The target was a DUF1844 domain-containing protein, with the sequence: MEAPEKASQEEPREKKTAASAGLPEISFSAFVISLSTQALMHLGEIANPLSGKVETDIPVAKQLIDIIGVLREKTRGNLDSGEEKLMDDVLFDLRMRYVEAVKKK

The starting design was a 94-residue minibinder: GPVEVTREYIEEFLQSRSGASIAAIYFLGLILAQAAIAGEVSEEEAEEIEELIEEIIEYYEELKEEDPDRRDLAQEFIDTFRSLLEQIRRRRAQ

Folding the sequences together gives this model.
């Protein structure tokens, strides 16, 4: 009468659960995209997709744009060309939109 | 509702190549796709989202061809939305 030995190993960390959860992995670009879109929401350019309501808050938008600017400087020399292009394009566009939003107020 | 309002914003951003528009399309498209995959929208809304995701893929295909500096990023976005599209189709087929 012999019982098979049970493996008692720590559980392996697997990344395949991301496919079942539907969430992509975090990347620097995804982080910048999230900040950029939040800035647009606070500029009043889009509604919050969860509430369906426009939640304008110009001071918060400026803060988010400034945060992206700090990130741009702190990452200088450490971004690939796509990340660098994205950050520069996003900052340029958001800063222009911020100026327009302030002028209309 | 929120799906229709978000779709309208995406449709407007699809007409632009500005940095904030490129980013917003990805973020909002991802939210809508995930809602459809999770079954959190009506069947009519899921169909509209599927069609919109196809438009988003075409947008990033165009971006990839237009700008060499964005090629790898655009391809990553295309691959992401193609995977999401397949998941939406599987969800709708039950």
């Amino acid at each position: 009468m012999e019982a098979p030995e049970k493996a008692s190993q720590e559980e392996p960390r697997e990344k395949k659960t991301a496919a079942s959860a539907g969430l992509p992995e975090i990347s620097f670009s995804a982080f910048v995209i999230s900040l950029s879109t939040q800035a647009l929401m606070h500029l009043g350019e889009i509604a919050n997709p969860l509430s369906g309501k426009v939640e304008t808050d110009i001071p918060v938008a400026k803060q988010l744009i400034d945060i992206i600017g700090v990130l741009r400087e702190k990452t200088r020399g450490n971004l690939d060309s796509g990340e660098e292009k994205l950050m520069d394009d996003v900052l340029f566009d958001l800063r222009m939109r911020y100026v327009e939003a302030v002028k209309k107020k | 509702g929120p799906v229709e309002v978000t779709r309208e914003y995406i449709e407007e951003f699809l007409q632009s190549r500005s940095g904030a528009s490129i980013a917003a399309i990805y973020f909002l498209g991802l939210i809508l796709a995930q809602a459809a995959i999770a079954g959190e929208v009506s069947e009519e809304e899921a169909e509209e989202i599927e069609e919109l995701i196809e438009e988003i893929i075409e947008y990033y295909e165009e971006l990839k061809e237009e700008d060499p500096d964005r090629r790898d990023l655009a391809q990553e976005f295309i691959d992401t939305f193609r995977s999401l599209l397949e998941q939406i189709r599987r969800r709708r087929a039950q």

The site combined a largely nonpolar helical face of the target (I33, T37, L40), the loop following it (E45 to G52), and a helix mixing leucines with charged residues (K85, L86, D89, D93, L94). All structures and binding outcomes described here were computed, not measured.

The first mutation, A24H, fell in binder helix 2, where the alanine lay in light contact with target T37 and L40. The A24H variant was predicted to lose a great deal of affinity. It could not be placed reliably on the target, so no new contacts could be read. Probably a space that suited a methyl group had no room for a polar ring.

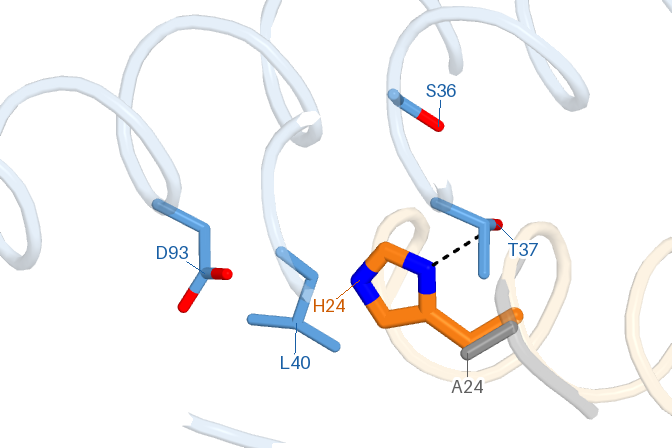
A24H, with the old side chain in gray, the new one in orange, and target S36, T37, L40 and D93 in blue. Each close-up shows one of several predicted models, with close polar atoms joined by dashes; the description keeps to bonds found in a majority of the models.

A23F changed the neighbouring alanine of the starting design, which rested against target I33. With A23F, predicted binding came out far weaker, and no dependable bound arrangement emerged. Phenylalanine is chemically a good partner for isoleucine, so size was the likelier problem: closely fitted helices often need small residues where they meet.

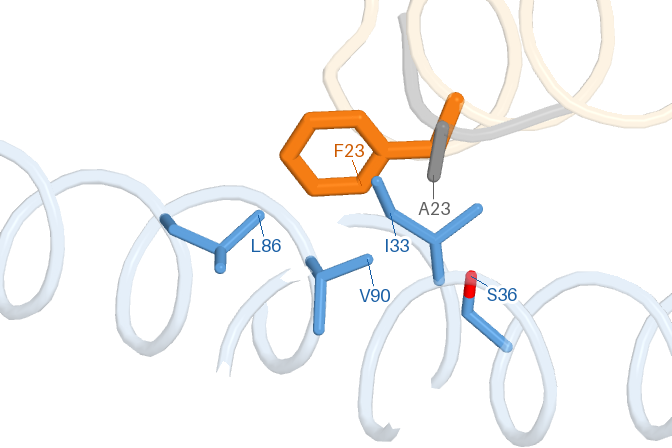
A23F, shown with target I33, S36, L86 and V90.

L28Q, also in helix 2, replaced a leucine that nestled against I46 and P49 of the target loop. The binder with L28Q was a far weaker predicted hit than the starting design, and its position on the target was uncertain. Glutamine is close to leucine in size, which suggested that the cost lay in burying a polar amide against nonpolar side chains.

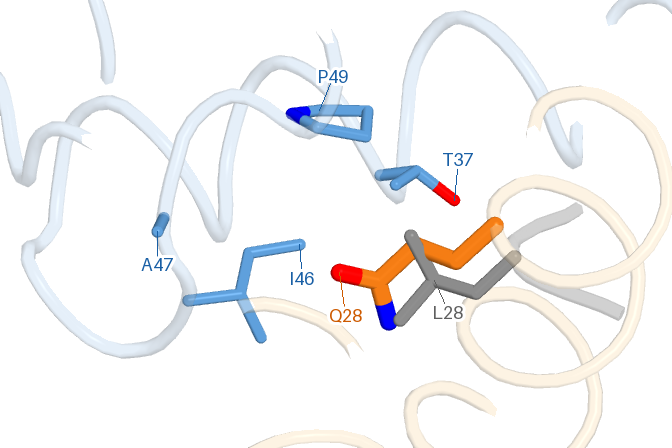
L28Q, shown with target T37, I46, A47 and P49.

The next design, L28K, put lysine in place of the same leucine beside target I46 and P49. Predicted affinity for the target worsened sharply, and the starting design remained the current lead. Again no trustworthy complex was obtained. A charged group is costly to take out of water, and these two target residues presumably offered nothing in return.

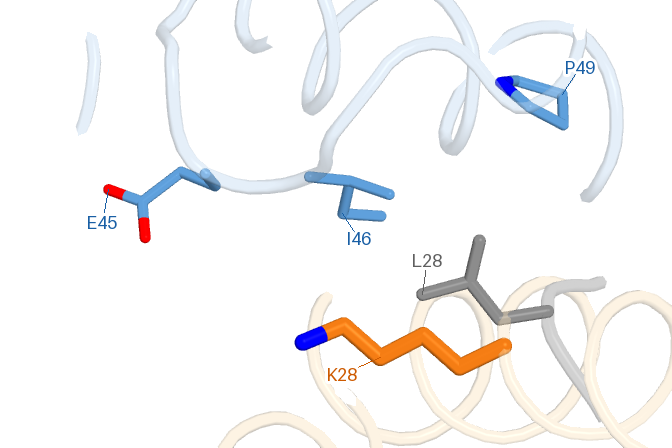
L28K, shown with target E45, I46 and P49.

In binder helix 1, Y9D replaced a tyrosine that lay against target I46 and A47 and hydrogen-bonded to the A47 backbone. The predicted outcome for binding was an improvement, and this design became the current lead. Aspartate kept the hydrogen bond and the I46 contact, though not the packing against A47. Meanwhile binder P2 gained contacts with target L50, S51 and G52. The shorter side chain may have let the start of helix 1 settle against the loop.

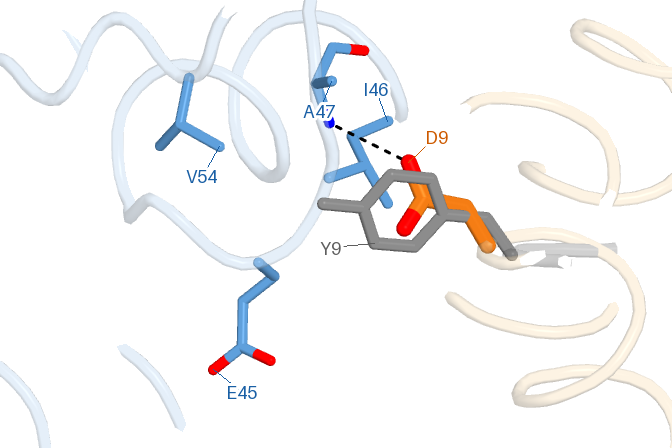
Y9D, shown with target E45, I46, A47 and V54.

With Y9D carried forward, D69N removed the charge from a helix 4 aspartate that touched target K85. The D69N variant was predicted to keep about the same affinity and was not adopted. Asparagine still touched K85, so a negative charge seemed unnecessary at this position.

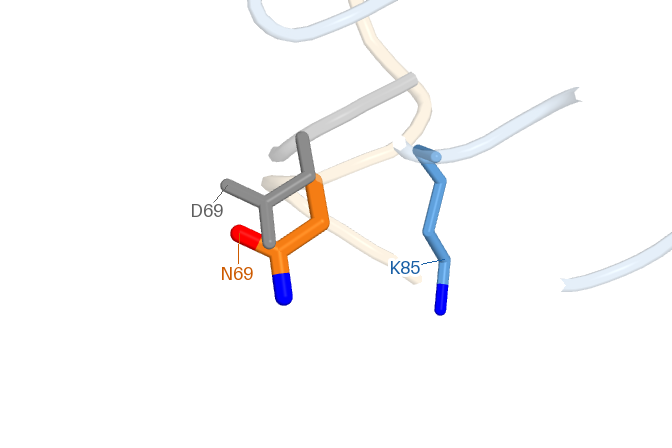
D69N, shown with target K85.

R70Q altered an arginine with mixed surroundings: it formed a salt bridge with target D89 but also lay against the like-charged target K85. With R70Q, computed binding came out about equal to that of the current lead, which stayed in place. Glutamine kept the K85 contact without the salt bridge, and binder A20 lost its contact with target L94. Removing an attraction and a repulsion together may have left little net change.

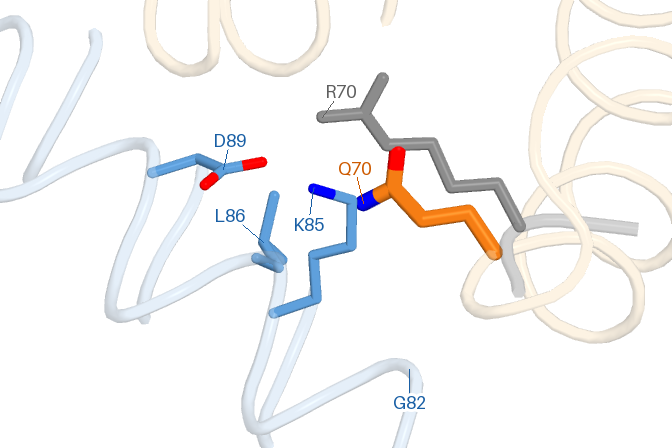
R70Q, shown with target G82, K85, L86 and D89.

L28V shortened the leucine that spanned target I46 and P49 while keeping it nonpolar. This binder was a weaker predicted hit than the current lead. Valine reached P49 but not I46, and binder P2 lost target G52, although binder F13 gained target L40. Taken with the glutamine and lysine designs, this suggested that position 28 needed reach as well as hydrophobicity.

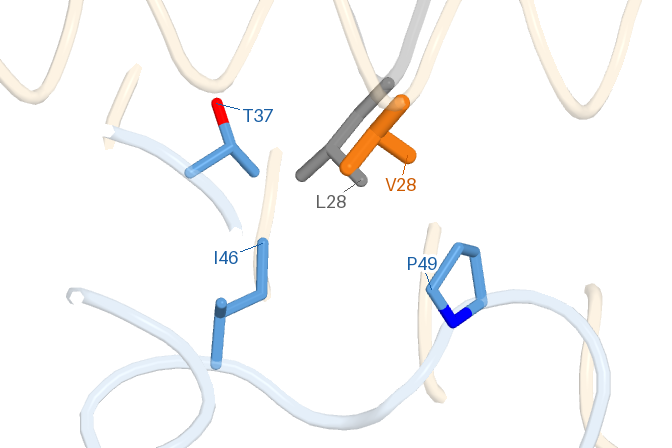
L28V, shown with target T37, I46 and P49.

R70H returned to the arginine beside target K85 and D89. Predicted affinity was maintained, and the current lead did not change. Histidine touched K85 and made no salt bridge. Being mostly neutral, it probably made the same even trade as glutamine.

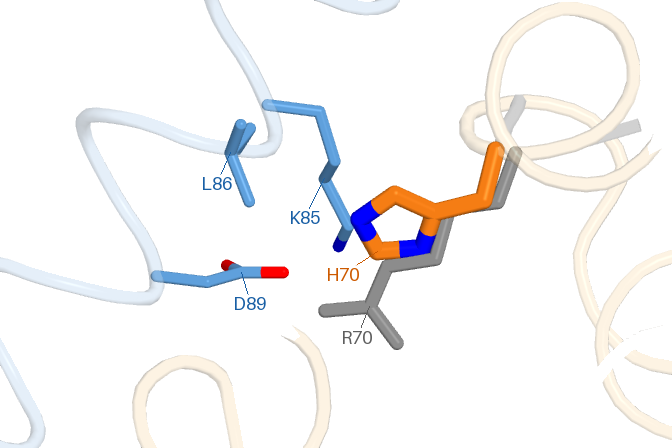
R70H, shown with target K85, L86 and D89.

T80F placed an aromatic ring in helix 4, where threonine had no consistent contact with the target. The modelled outcome was essentially no change, so threonine stayed. The ring reached target P24, and binder F13 gained contact with target L40. P24 lay outside the main site, where extra packing may have counted for little.

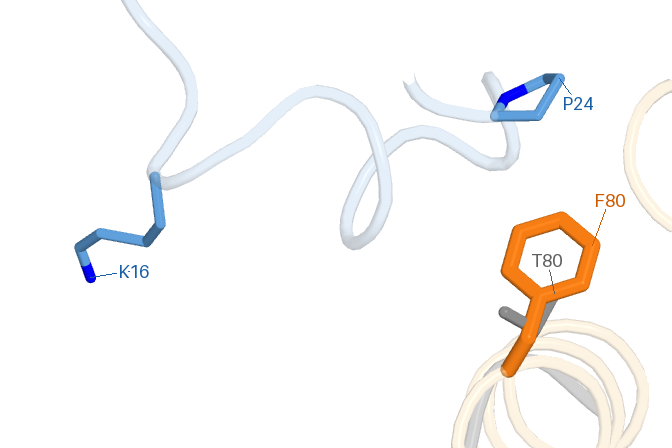
T80F, shown with target K16 and P24.

E12R reversed the charge of a helix 1 glutamate that had no lasting partner on the target. The E12R variant gained predicted affinity and became the current lead, now carrying Y9D and E12R. Arginine hydrogen-bonded to the backbone of target E45, and binder F13 gained contact with target L40. Since that F13 contact had also appeared with T80F without benefit, the hydrogen bond was the likelier cause. Arginine can donate to a backbone carbonyl, which a charged glutamate cannot.

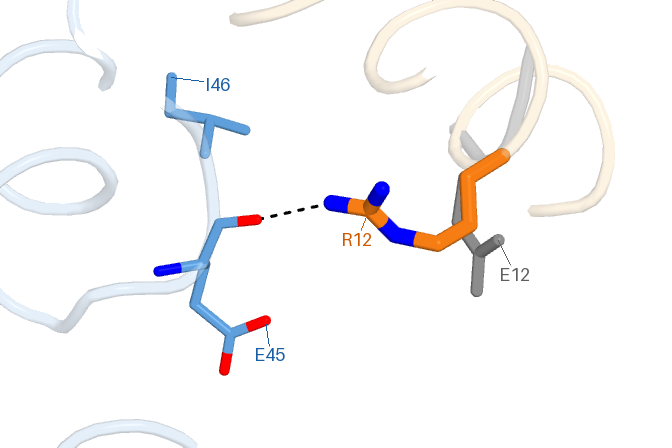
E12R, shown with target E45 and I46.

Q34T changed a helix 2 glutamine that only grazed target L23. With Q34T, predicted binding was about level with the current lead, and the mutation was set aside. Threonine sat more firmly against L23, and binder T80 picked up target P24. Once more, added contact with this outlying stretch seemed to matter little.

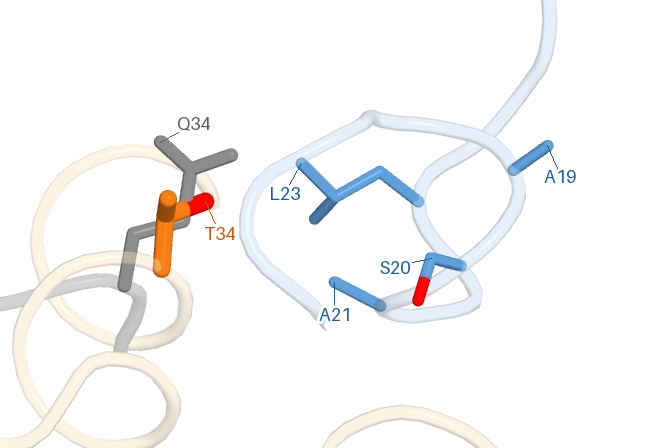
Q34T, shown with target A19, S20, A21 and L23.

Q87L, in helix 4, replaced a glutamine in faint contact with target A21 and G22. The binder with Q87L was a comparable predicted hit and was not taken forward. Leucine merely brushed G22, so it probably buried too little surface to profit from being nonpolar.

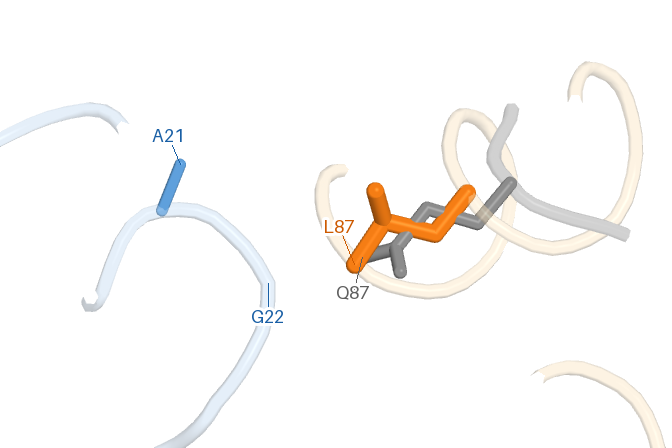
Q87L, shown with target A21 and G22.

D9W put tryptophan in place of the aspartate that touched target I46 and hydrogen-bonded to the target A47 backbone. Predicted affinity worsened greatly, and aspartate was retained. Tryptophan lay against target E45, I46 and A47, but the hydrogen bond was gone, and binder P2 lost target L50, S51 and G52. Those P2 contacts had been absent with tyrosine too, supporting the inference that a bulky ring here held the start of helix 1 away from the loop.

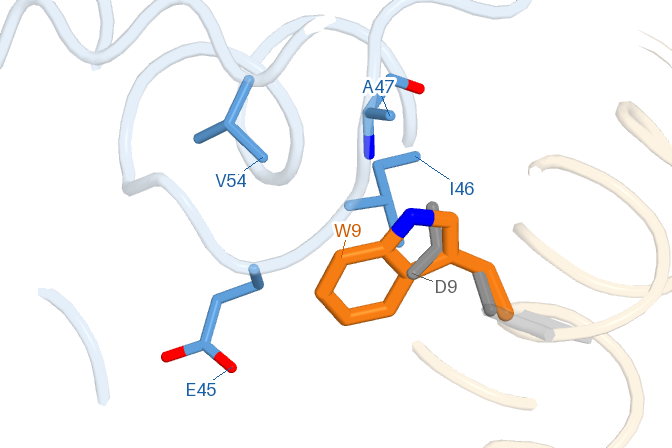
D9W, shown with target E45, I46, A47 and V54.

R70Y exchanged the arginine that bridged to target D89 and lay against target K85 for a tyrosine. The predicted outcome was an improvement, and R70Y joined the current lead. Tyrosine contacted target K85, L86 and D89 and hydrogen-bonded to D89. Binder S18 gained packing against target D93, as did binder L73 against target G82, while binder S21 lost a hydrogen bond to target R97 and binder L28 lost contact with target T37. Removing the positive charge had not sufficed with glutamine or histidine. Tyrosine probably did better because it also kept hold of D89 and covered the nonpolar L86.

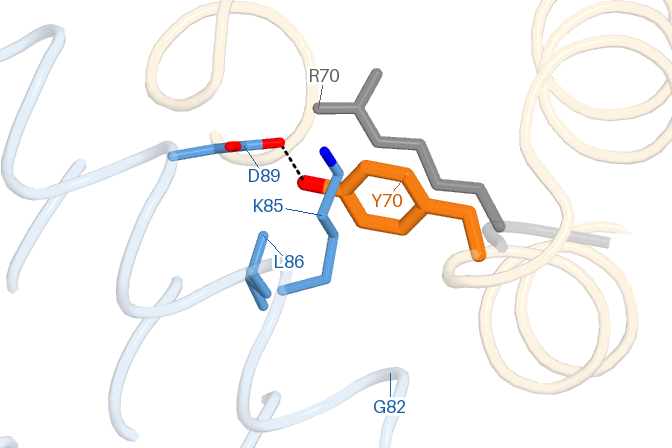
R70Y, shown with target G82, K85, L86 and D89.

V5K introduced a charge in helix 1, where valine skimmed target A47 and G52. The V5K variant was expected to keep roughly the same affinity, leaving the current lead as it was. Lysine made the same slight contacts, which suggested a position exposed enough to accept either residue.

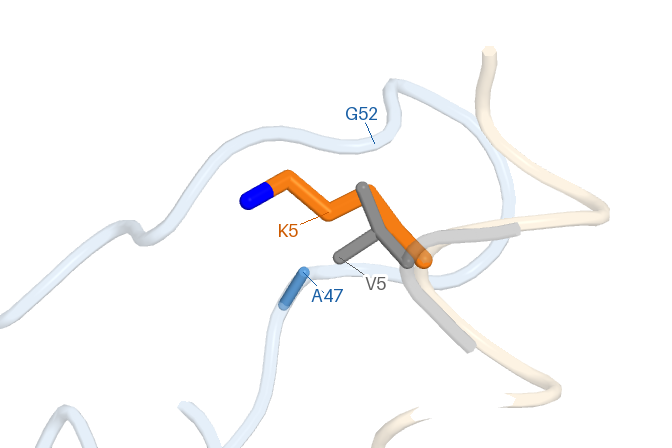
V5K, shown with target A47 and G52.

L30V trimmed a helix 2 leucine that had no stable target contact in the current lead. With L30V, computed binding came out about the same, and leucine was kept. Valine met target P24, a contact that had likewise brought no evident gain from binder position 80.

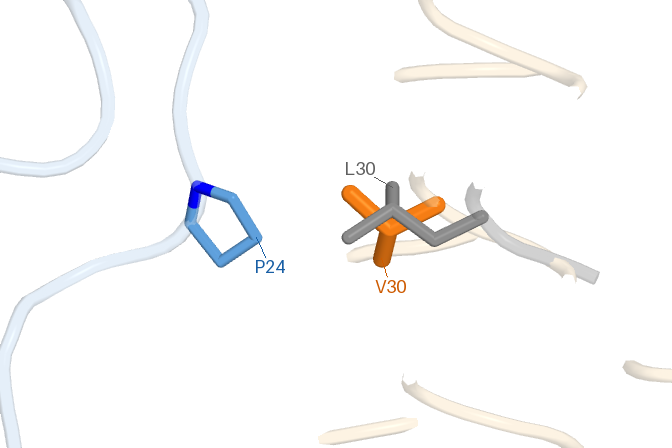
L30V, shown with target P24.

The best design overall carried Y9D, E12R and R70Y. It was predicted to bind far better than the starting design, and its interface was modelled with confidence. Its sequence was: GPVEVTREDIERFLQSRSGASIAAIYFLGLILAQAAIAGEVSEEEAEEIEELIEEIIEYYEELKEEDPDYRDLAQEFIDTFRSLLEQIRRRRAQ

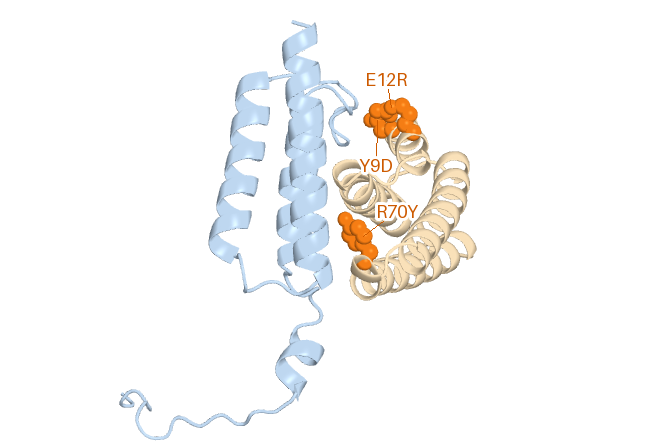
The final complex, with the target in pale blue, the binder in pale orange, and the side chains changed by Y9D, E12R and R70Y as orange spheres.

For this target, the predictions favored a closely fitted nonpolar core. Binder A23, Y26, F27 and F77 gathered around target I33, binder F13 and A20 met target L40, and binder L28 and I31 lay against target P49. Of the core positions tested, 23 and 24 did best with a small alanine and 28 with a full-length leucine.

Around that core, the predictions favored hydrogen bonds from side chains of suitable length. At the target loop, these were a short aspartate at binder position 9, apparently leaving P2 free to approach, and a long donor, arginine, at 12. At the charged target helix, where binder S18 and the A20 backbone held target D93, tyrosine at binder position 70 combined packing with a bond to target D89. The changes to avoid were rings at binder positions 9, 23 and 24, and polar, charged or shorter side chains at 28. The mutations tried at 5, 30, 34, 69, 80 and 87 made little predicted difference, even when they added contacts.